# Swapping side chains in a nanobody against KorA

The target is the KorA protein from Burkholderiaceae: MQNRTVPMGIALSDVDDAFATGKASNVTIEGHGPKSWRVTFTVPDPRTGEPQLFTVLTQRGKIREWADPRNLLEWLADRYAVSEGSFVMLKEGDNRESEEGEP

The starting nanobody, numbered sequentially along its chain: QVQLVESGGGLVQAGGSLRLSCAASGISIDFVALAWYRQDPGKQRALVARIASNGNTYYDDSVKGRFTISRDNAKNTVHLQMNSLKPEDTAVYYCNARDYEVEKEYWGQGTQVTVSS

Co-folded model of the target and the binder:
Amino acid sequence: MQNRTVPMGIALSDVDDAFATGKASNVTIEGHGPKSWRVTFTVPDPRTGEPQLFTVLTQRGKIREWADPRNLLEWLADRYAVSEGSFVMLKEGDNRESEEGEP
Amino acid sequence: QVQLVESGGGLVQAGGSLRLSCAASGISIDFVALAWYRQDPGKQRALVARIASNGNTYYDDSVKGRFTISRDNAKNTVHLQMNSLKPEDTAVYYCNARDYEVEKEYWGQGTQVTVSS
Repeated sequence: MQNRTVPMGIALSDVDDAFATGKASNVTIEGHGPKSWRVTFTVPDPRTGEPQLFTVLTQRGKIREWADPRNLLEWLADRYAVSEGSFVMLKEGDNRESEEGEP
Repeated sequence: QVQLVESGGGLVQAGGSLRLSCAASGISIDFVALAWYRQDPGKQRALVARIASNGNTYYDDSVKGRFTISRDNAKNTVHLQMNSLKPEDTAVYYCNARDYEVEKEYWGQGTQVTVSS
């Protein structure tokens, strides 16, 4: 599975808004290595309705990663009441474009 | 630095009530899971009650209906209301906080609850 879509990084407050308004969907947990786990989700573009892919940034503007995916799962459940989603384990070639997503 | 400080423990007669409090400093509890554990001498700590950041609660079967966990985010505190106390409830009670965003867990020092018959 090749995935060349690069998520847009957004601040935690914007992630909170997306989930609070019910617009966030397609929650996916991405394995980038044994201690490198990220999350993506989609929000419809308000102008076009097209699903746009997002990930969460740290306060310093880096893509947030979890070392232990169990903590990521609990974070999603505890903070956003997420009860379902998908996971992908990224291959080395799949990472080329996603590594450019740092703002 | 993060600190959890318990209070409200003590000696009480069976059938009585106590309210445990845990004050957090160095961390906001708005988005962390909070819990109370108990420890008997020579045993591992056991979960008594847990409250998620979204407010969902969980109770051990032995305390369900008698104990109530609650959080006060404005005061940065978590409480355990302990009613209809039994001698079997005698233990050291610990406050616990888990921050899943930064993958950290914190413990208080513990407070003794002793229930006399």

Every structure and binding outcome here is predicted by computation, and none has been measured.

## Ala33 to Ser, Ser53 to Ala, Tyr100 to Phe

The predicted effect of these swaps is positive, and this variant becomes the best design so far. In CDR1, Ser33 hydrogen-bonds to target Asp78, which alanine only grazed. In CDR2, Ala53 gives up serine's side-chain bonds to that residue, while neighbouring Asn54 gains bonds to the backbone of target Ala77 and Asp78. In CDR3, Phe100 keeps tyrosine's packing against target Asn71, Glu74 and Trp75 and adds Asp78. A closer fit around Asp78 may explain the gain, though no single swap can claim it.

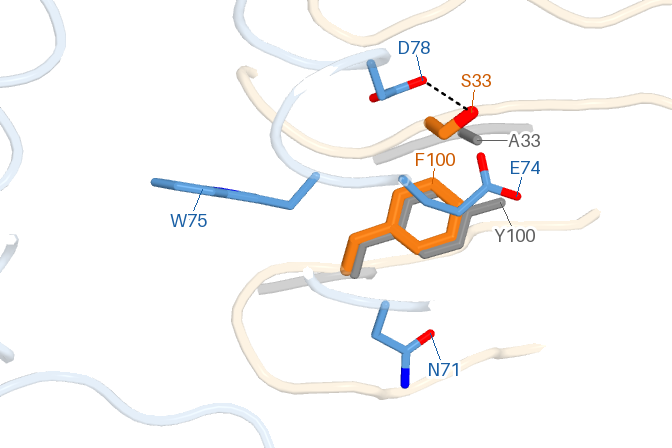
Tyr100 to Phe and Ala33 to Ser near target Trp75 and Asp78, with old side chains gray, new ones orange and target residues blue. Only one of the repeated predictions is pictured each time, with dashes for its possible hydrogen bonds; the text counts only contacts that most of the models share.

## Phe31 to Tyr, Ser33 to Gly, Ala53 to Ser

This variant has a strongly negative predicted effect. Tyr31 rests against target Arg79 as phenylalanine did, but Gly33 has no hydroxyl to offer target Asp78. Ser53 does bond to that aspartate, yet its own backbone bond disappears, as do some of binder Asn54's bonds. The weakened network is the likely cost.

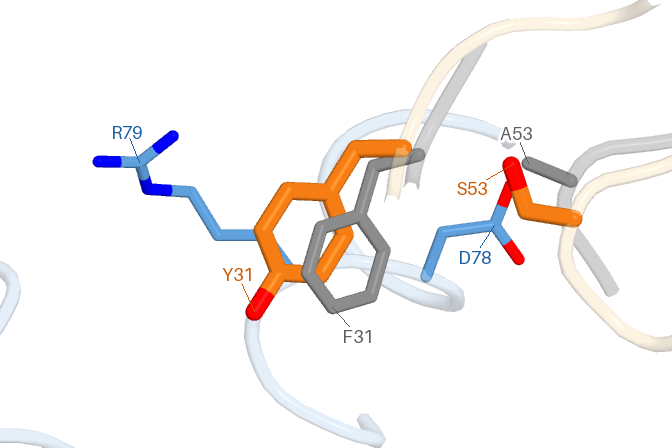
Ala53 to Ser and Phe31 to Tyr by target Asp78 and Arg79, with the old binder laid onto the new pose.

## Val32 to His, Ser33 to Tyr, Phe100 to His

The predicted effect is sharply negative, and no reliable complex emerges. Tyrosine may be too bulky where Ser33 met target Asp78, and histidine is a more polar substitute for Phe100, but the causes cannot be separated.

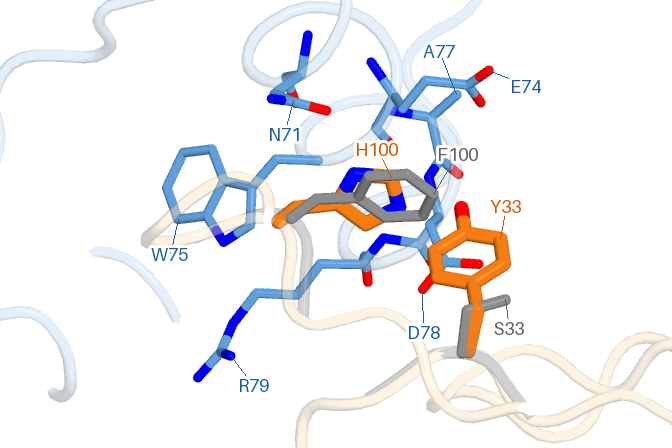
Phe100 to His and Ser33 to Tyr, laid onto the earlier pose near target Trp75 and Asp78.

## Phe100 to Ser

Alone, this swap has a large negative predicted effect, leaving the nanobody's placement uncertain. Phe100 lies along the target helix bearing Asn71, Glu74, Trp75 and Asp78. Serine could in principle keep the backbone bond to target Trp66, so the missing ring is probably what matters.

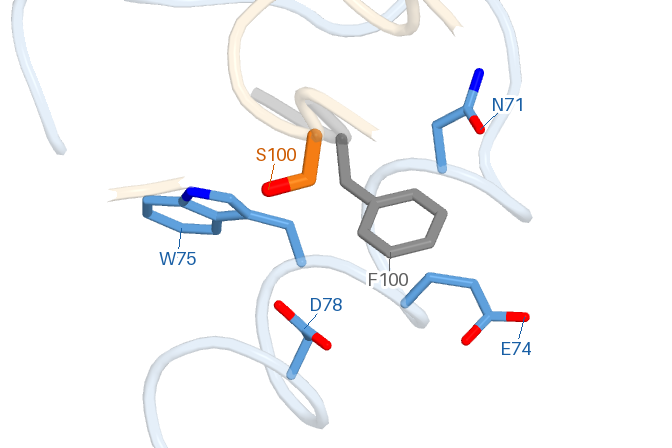
Phe100 to Ser, laid onto the earlier pose beside target Asn71, Glu74, Trp75 and Asp78.

## Asn54 to Asp

Here the predicted effect is strongly negative, with no dependable binding geometry. The Asn54 amide can donate hydrogen bonds to the backbone of target Ala77 and Asp78. Aspartate has nearly the same shape but cannot donate them, and its charge would probably repel Asp78.

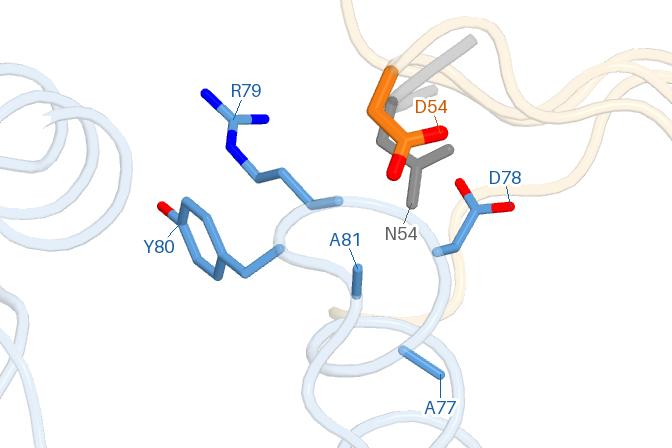
Asn54 to Asp, laid onto the earlier pose by target Ala77 and Asp78.

## Phe31 to Gly

Removing this ring has a positive predicted effect, and Gly31 joins the best design so far. Phenylalanine leaned on target Arg79, which glycine hardly reaches. Binder Asn54 also loses its bond to target Ala77, and binder Glu101 its salt bridge to target Arg79. These losses do not explain the gain.

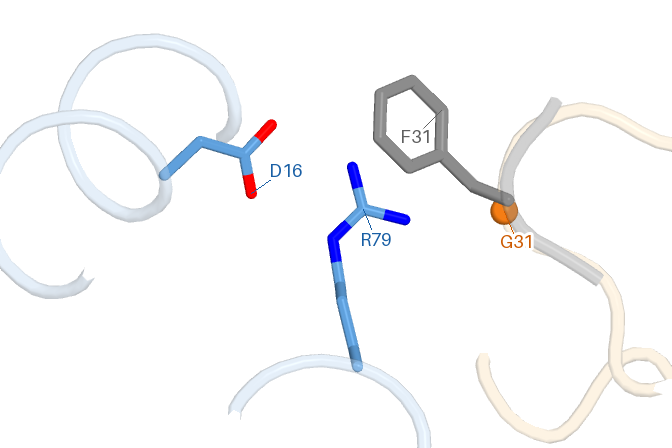
Phe31 to Gly near target Asp16 and Arg79.

## Ala52 to Ser, Phe100 to Asn, Glu101 to Leu

Together, the swaps have a heavily negative predicted effect. Ser52 still sits against target Asp78, and Leu101 extends its position's contact from target Trp75 to Arg64 and Trp66. However, Asn100 lets go of target Glu74 and Asp78, and binder Ser33 loses its hydrogen bond. As with serine at 100, removing the ring is a plausible cause.

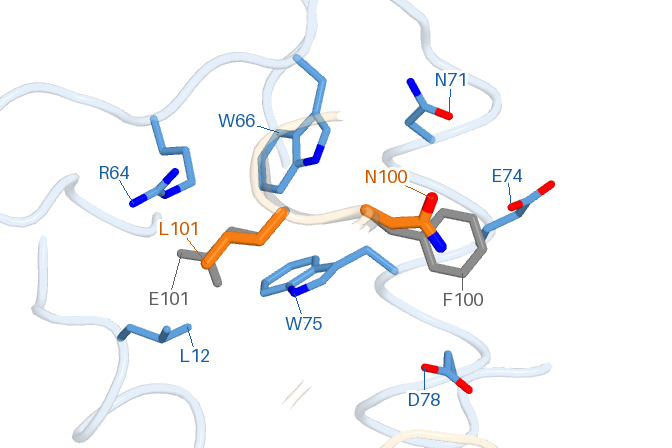
Phe100 to Asn and Glu101 to Leu among target Arg64, Trp66, Asn71 and Trp75.

## Glu101 to Phe

The predicted effect is about neutral, so the swap is not kept. Glutamate packed only against target Trp75, whereas phenylalanine also reaches target Leu12, Val56, Arg64 and Trp66. A ring seems suited to this largely hydrophobic patch, but broader contact alone brings no clear gain.

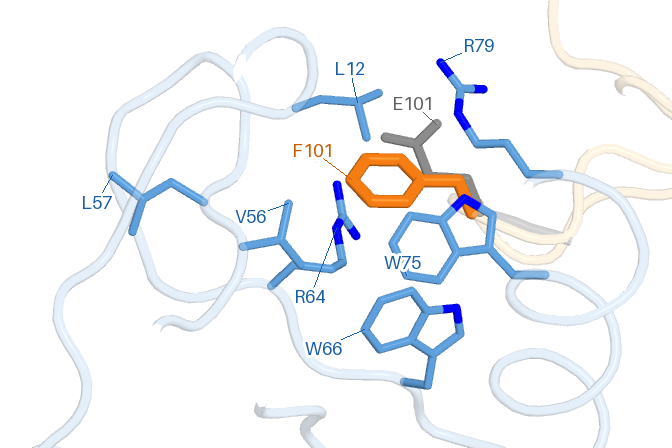
Glu101 to Phe among target Leu12, Val56, Arg64, Trp66 and Trp75.

## Asp30 to Ser, Leu34 to Met, Glu101 to Phe

In this combination the predicted effect is positive, and all three swaps enter the best design so far. Phe101 covers the same patch and adds a backbone hydrogen bond to target Arg64. Binder Glu103 gains a salt bridge to that arginine, and binder Asn54 regains its bond to target Ala77. Neither Ser30 nor Met34 steadily touches KorA. Since Phe101 alone was neutral, one or both may help indirectly, perhaps by adjusting the loops.

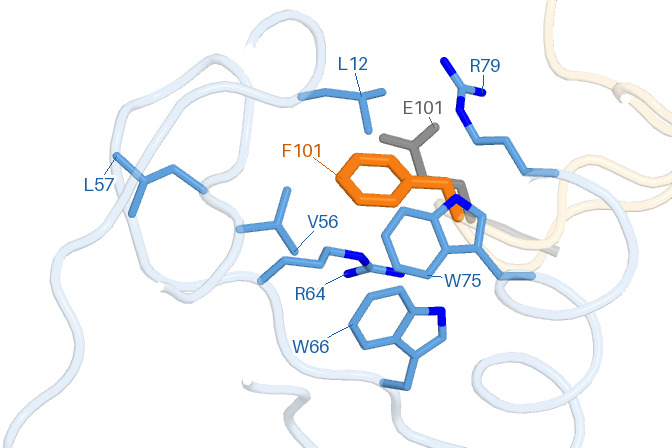
Glu101 to Phe beside target Leu12, Val56, Arg64 and Trp66.

## Ser33 to Tyr, Ala53 to Pro, Glu103 to Ser

A large negative predicted effect follows, without a trustworthy pose. Tyrosine may crowd target Asp78, and proline restricts a backbone that bonded to it. Serine lacks the charge and reach with which Glu103 engaged target Arg64, Ala67, Asp68 and Asn71. Any of these could be responsible.

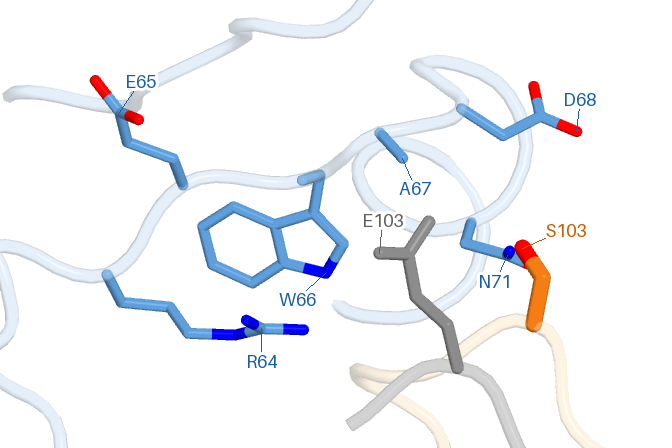
Glu103 to Ser, laid onto the earlier pose near target Arg64, Ala67, Asp68 and Asn71.

## Ala52 to Ile, Asn54 to Phe, Glu103 to Asp

The predicted effect is strongly negative, and the modelled nanobody moves elsewhere. Ile52 now meets target Asp17, Ala20 and Thr21, Phe54 meets target Thr21 and Lys23, and Asp103 meets target Met8. A bulkier CDR2 and a shorter acid may no longer fit the original site.

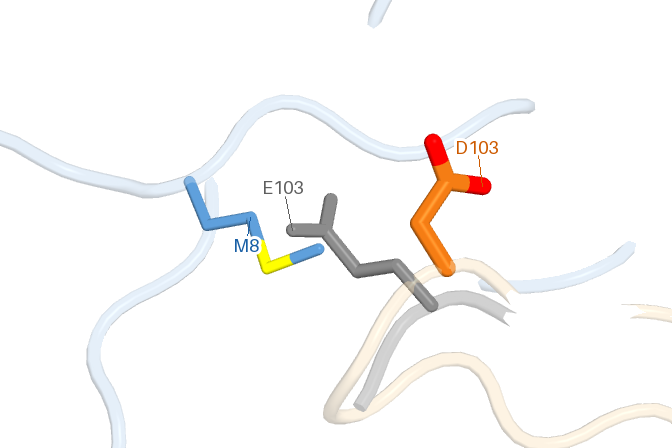
Glu103 to Asp near target Met8, with the old binder laid onto the new pose.

## Ala53 to Val, Phe100 to Tyr, Val102 to Gly

These swaps are roughly neutral in predicted effect and are not carried forward. Val53 maintains backbone bonding to target Asp78, and Tyr100 reproduces phenylalanine's contacts, suggesting that either ring serves. Binder position 102 only brushes target Arg64, with or without a side chain.

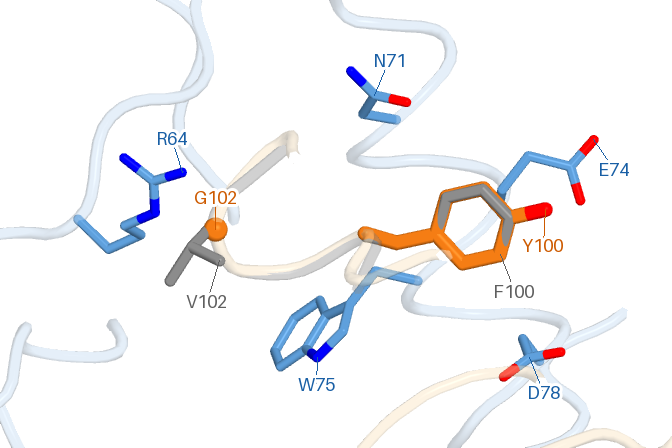
Phe100 to Tyr and Val102 to Gly near target Arg64, Asn71 and Trp75.

## Ser33 to Ala, Val102 to Leu, Glu103 to Arg

For this variant the predicted effect is sharply negative, and the binding mode changes. Ala33 and Leu102 merely graze target Asp17 and Arg47, respectively, while Arg103 settles against target Met8, Gly9 and Ile10. Reversing the charge beside target Arg64 probably disfavors the original site, as may losing the Ser33 hydroxyl.

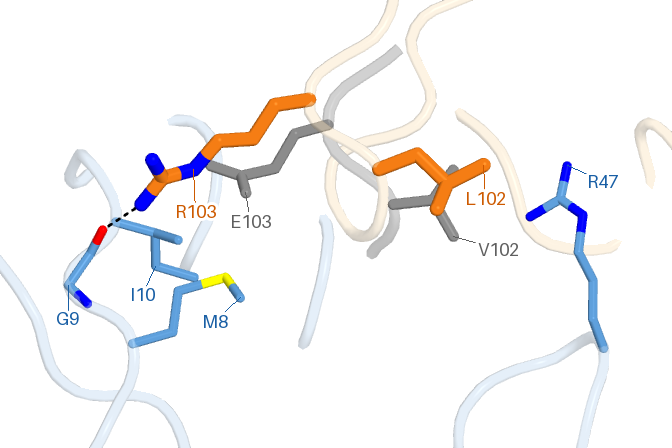
Glu103 to Arg and Val102 to Leu near target Met8, Ile10 and Arg47, with the old binder laid onto the new pose.

## Ser33 to Glu

This single swap has a strongly negative predicted effect and yields no convincing complex. A small hydrogen-bond donor next to target Asp78 becomes a longer acid, so repulsion and crowding are both plausible.

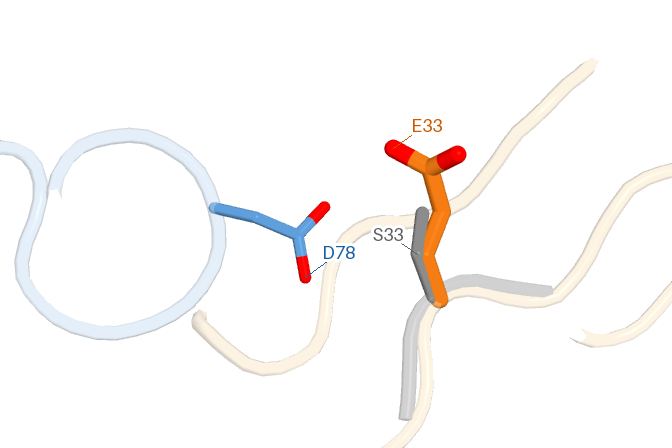
Ser33 to Glu, laid onto the earlier pose beside target Asp78.

## Ser33 to Ala, Ala53 to Glu, Asn54 to Tyr

The predicted effect is negative by a wide margin, and the nanobody cannot be placed reliably. The replaced residues all bonded to target Asp78. Removing a hydroxyl and an amide while bringing in a negative charge probably dismantles that network.

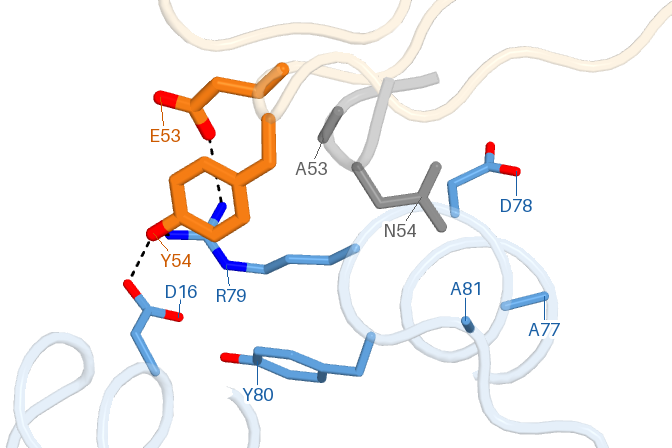
Asn54 to Tyr and Ala53 to Glu near target Ala77, Asp78 and Arg79.

## Ala53 to Ile, Asn54 to Arg, Phe101 to Ser

These swaps carry a large negative predicted effect. Ile53 preserves alanine's contacts, and Arg54 keeps part of asparagine's bonding while reaching target Ala81. Ser101 retains the backbone bond to target Arg64 but none of the ring's packing, and binder Glu103 loses its salt bridge. Uncovering the hydrophobic patch is a likely contributor, though Arg54 may share the blame.

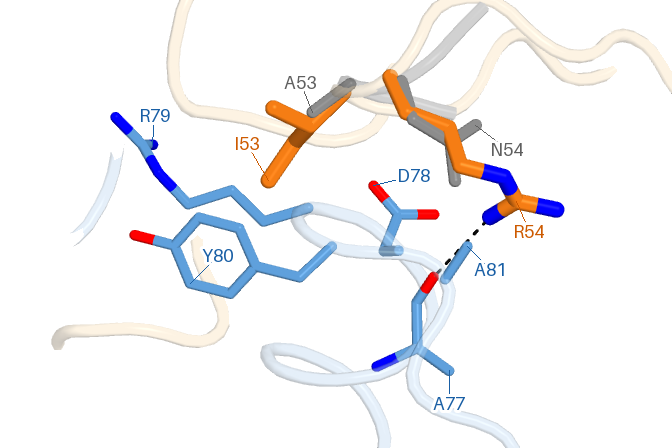
Asn54 to Arg and Ala53 to Ile beside target Asp78, Arg79 and Ala81.

## Gly31 to Lys, Ala53 to Arg, Asn54 to His

With these swaps the predicted effect is strongly negative, and the pose is unresolved. All three positions lie near target Arg79, where long, positively charged side chains could be repelled or crowded. Histidine may also fail to reproduce the Asn54 hydrogen bonds.

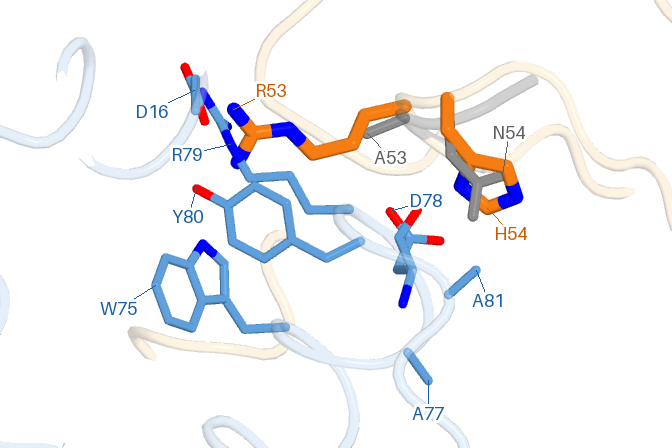
Asn54 to His and Ala53 to Arg, laid onto the earlier pose near target Asp78 and Arg79.

## Phe101 to Arg

Arginine here has a heavily negative predicted effect, leaving no credible docked structure. It would put a positive charge beside target Arg64, in the patch of target Leu12, Val56, Trp66 and Trp75 that the ring covered. Earlier designs docked with glutamate here, so the sign of the charge or arginine's length may matter beyond the lost packing.

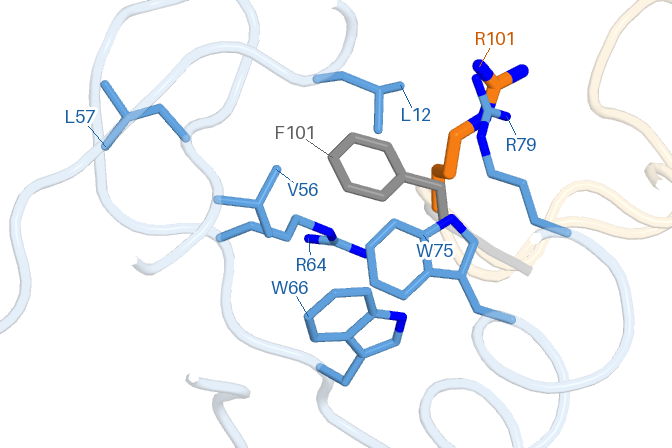
Phe101 to Arg, laid onto the earlier pose among target Leu12, Arg64, Trp66 and Trp75.

## The resulting design and what KorA asks of a binder

The best design overall combines Asp30 to Ser, Phe31 to Gly, Ala33 to Ser, Leu34 to Met, Ser53 to Ala, Tyr100 to Phe and Glu101 to Phe. Against the start, the predicted effect is strongly positive, and the interface is modelled with confidence.

Its sequence: QVQLVESGGGLVQAGGSLRLSCAASGISISGVSMAWYRQDPGKQRALVARIAANGNTYYDDSVKGRFTISRDNAKNTVHLQMNSLKPEDTAVYYCNARDFFVEKEYWGQGTQVTVSS

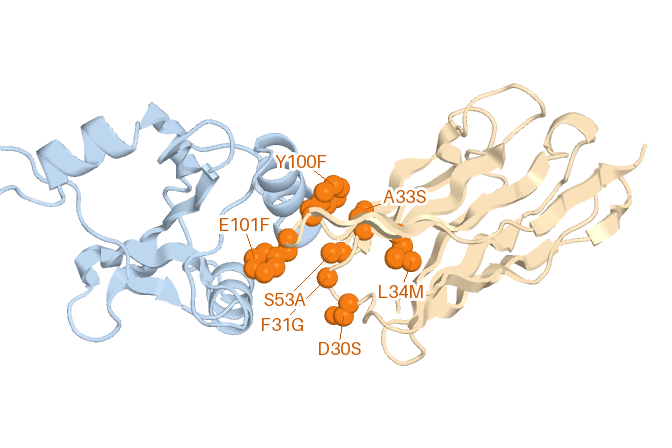
The whole final complex, with KorA pale blue, the nanobody pale orange and side chains that differ from the start as orange spheres.

The predictions favor compact, uncharged binder residues around target Asp78: a serine hydroxyl at 33, alanine at 52, alanine or perhaps valine at 53, and an asparagine amide at 54 to bond with the target backbone. Nearby, they prefer glycine to phenylalanine at binder position 31.

In CDR3, they favor phenylalanine or tyrosine at 100 against the target helix, and glutamate at 103 to engage target Arg64, Asn71 and the loop between them. Phenylalanine at 101 covers the hydrophobic patch, though its predicted benefit appears only in the variant that also brings Ser30 and Met34.

The clearest things to avoid, each predicted from a single swap, are an acid at binder position 33 or 54, serine at 100 and arginine at 101. Bulky residues at 33 or 54 and replacements for Glu103 also look unfavorable, but that evidence comes only from combined swaps.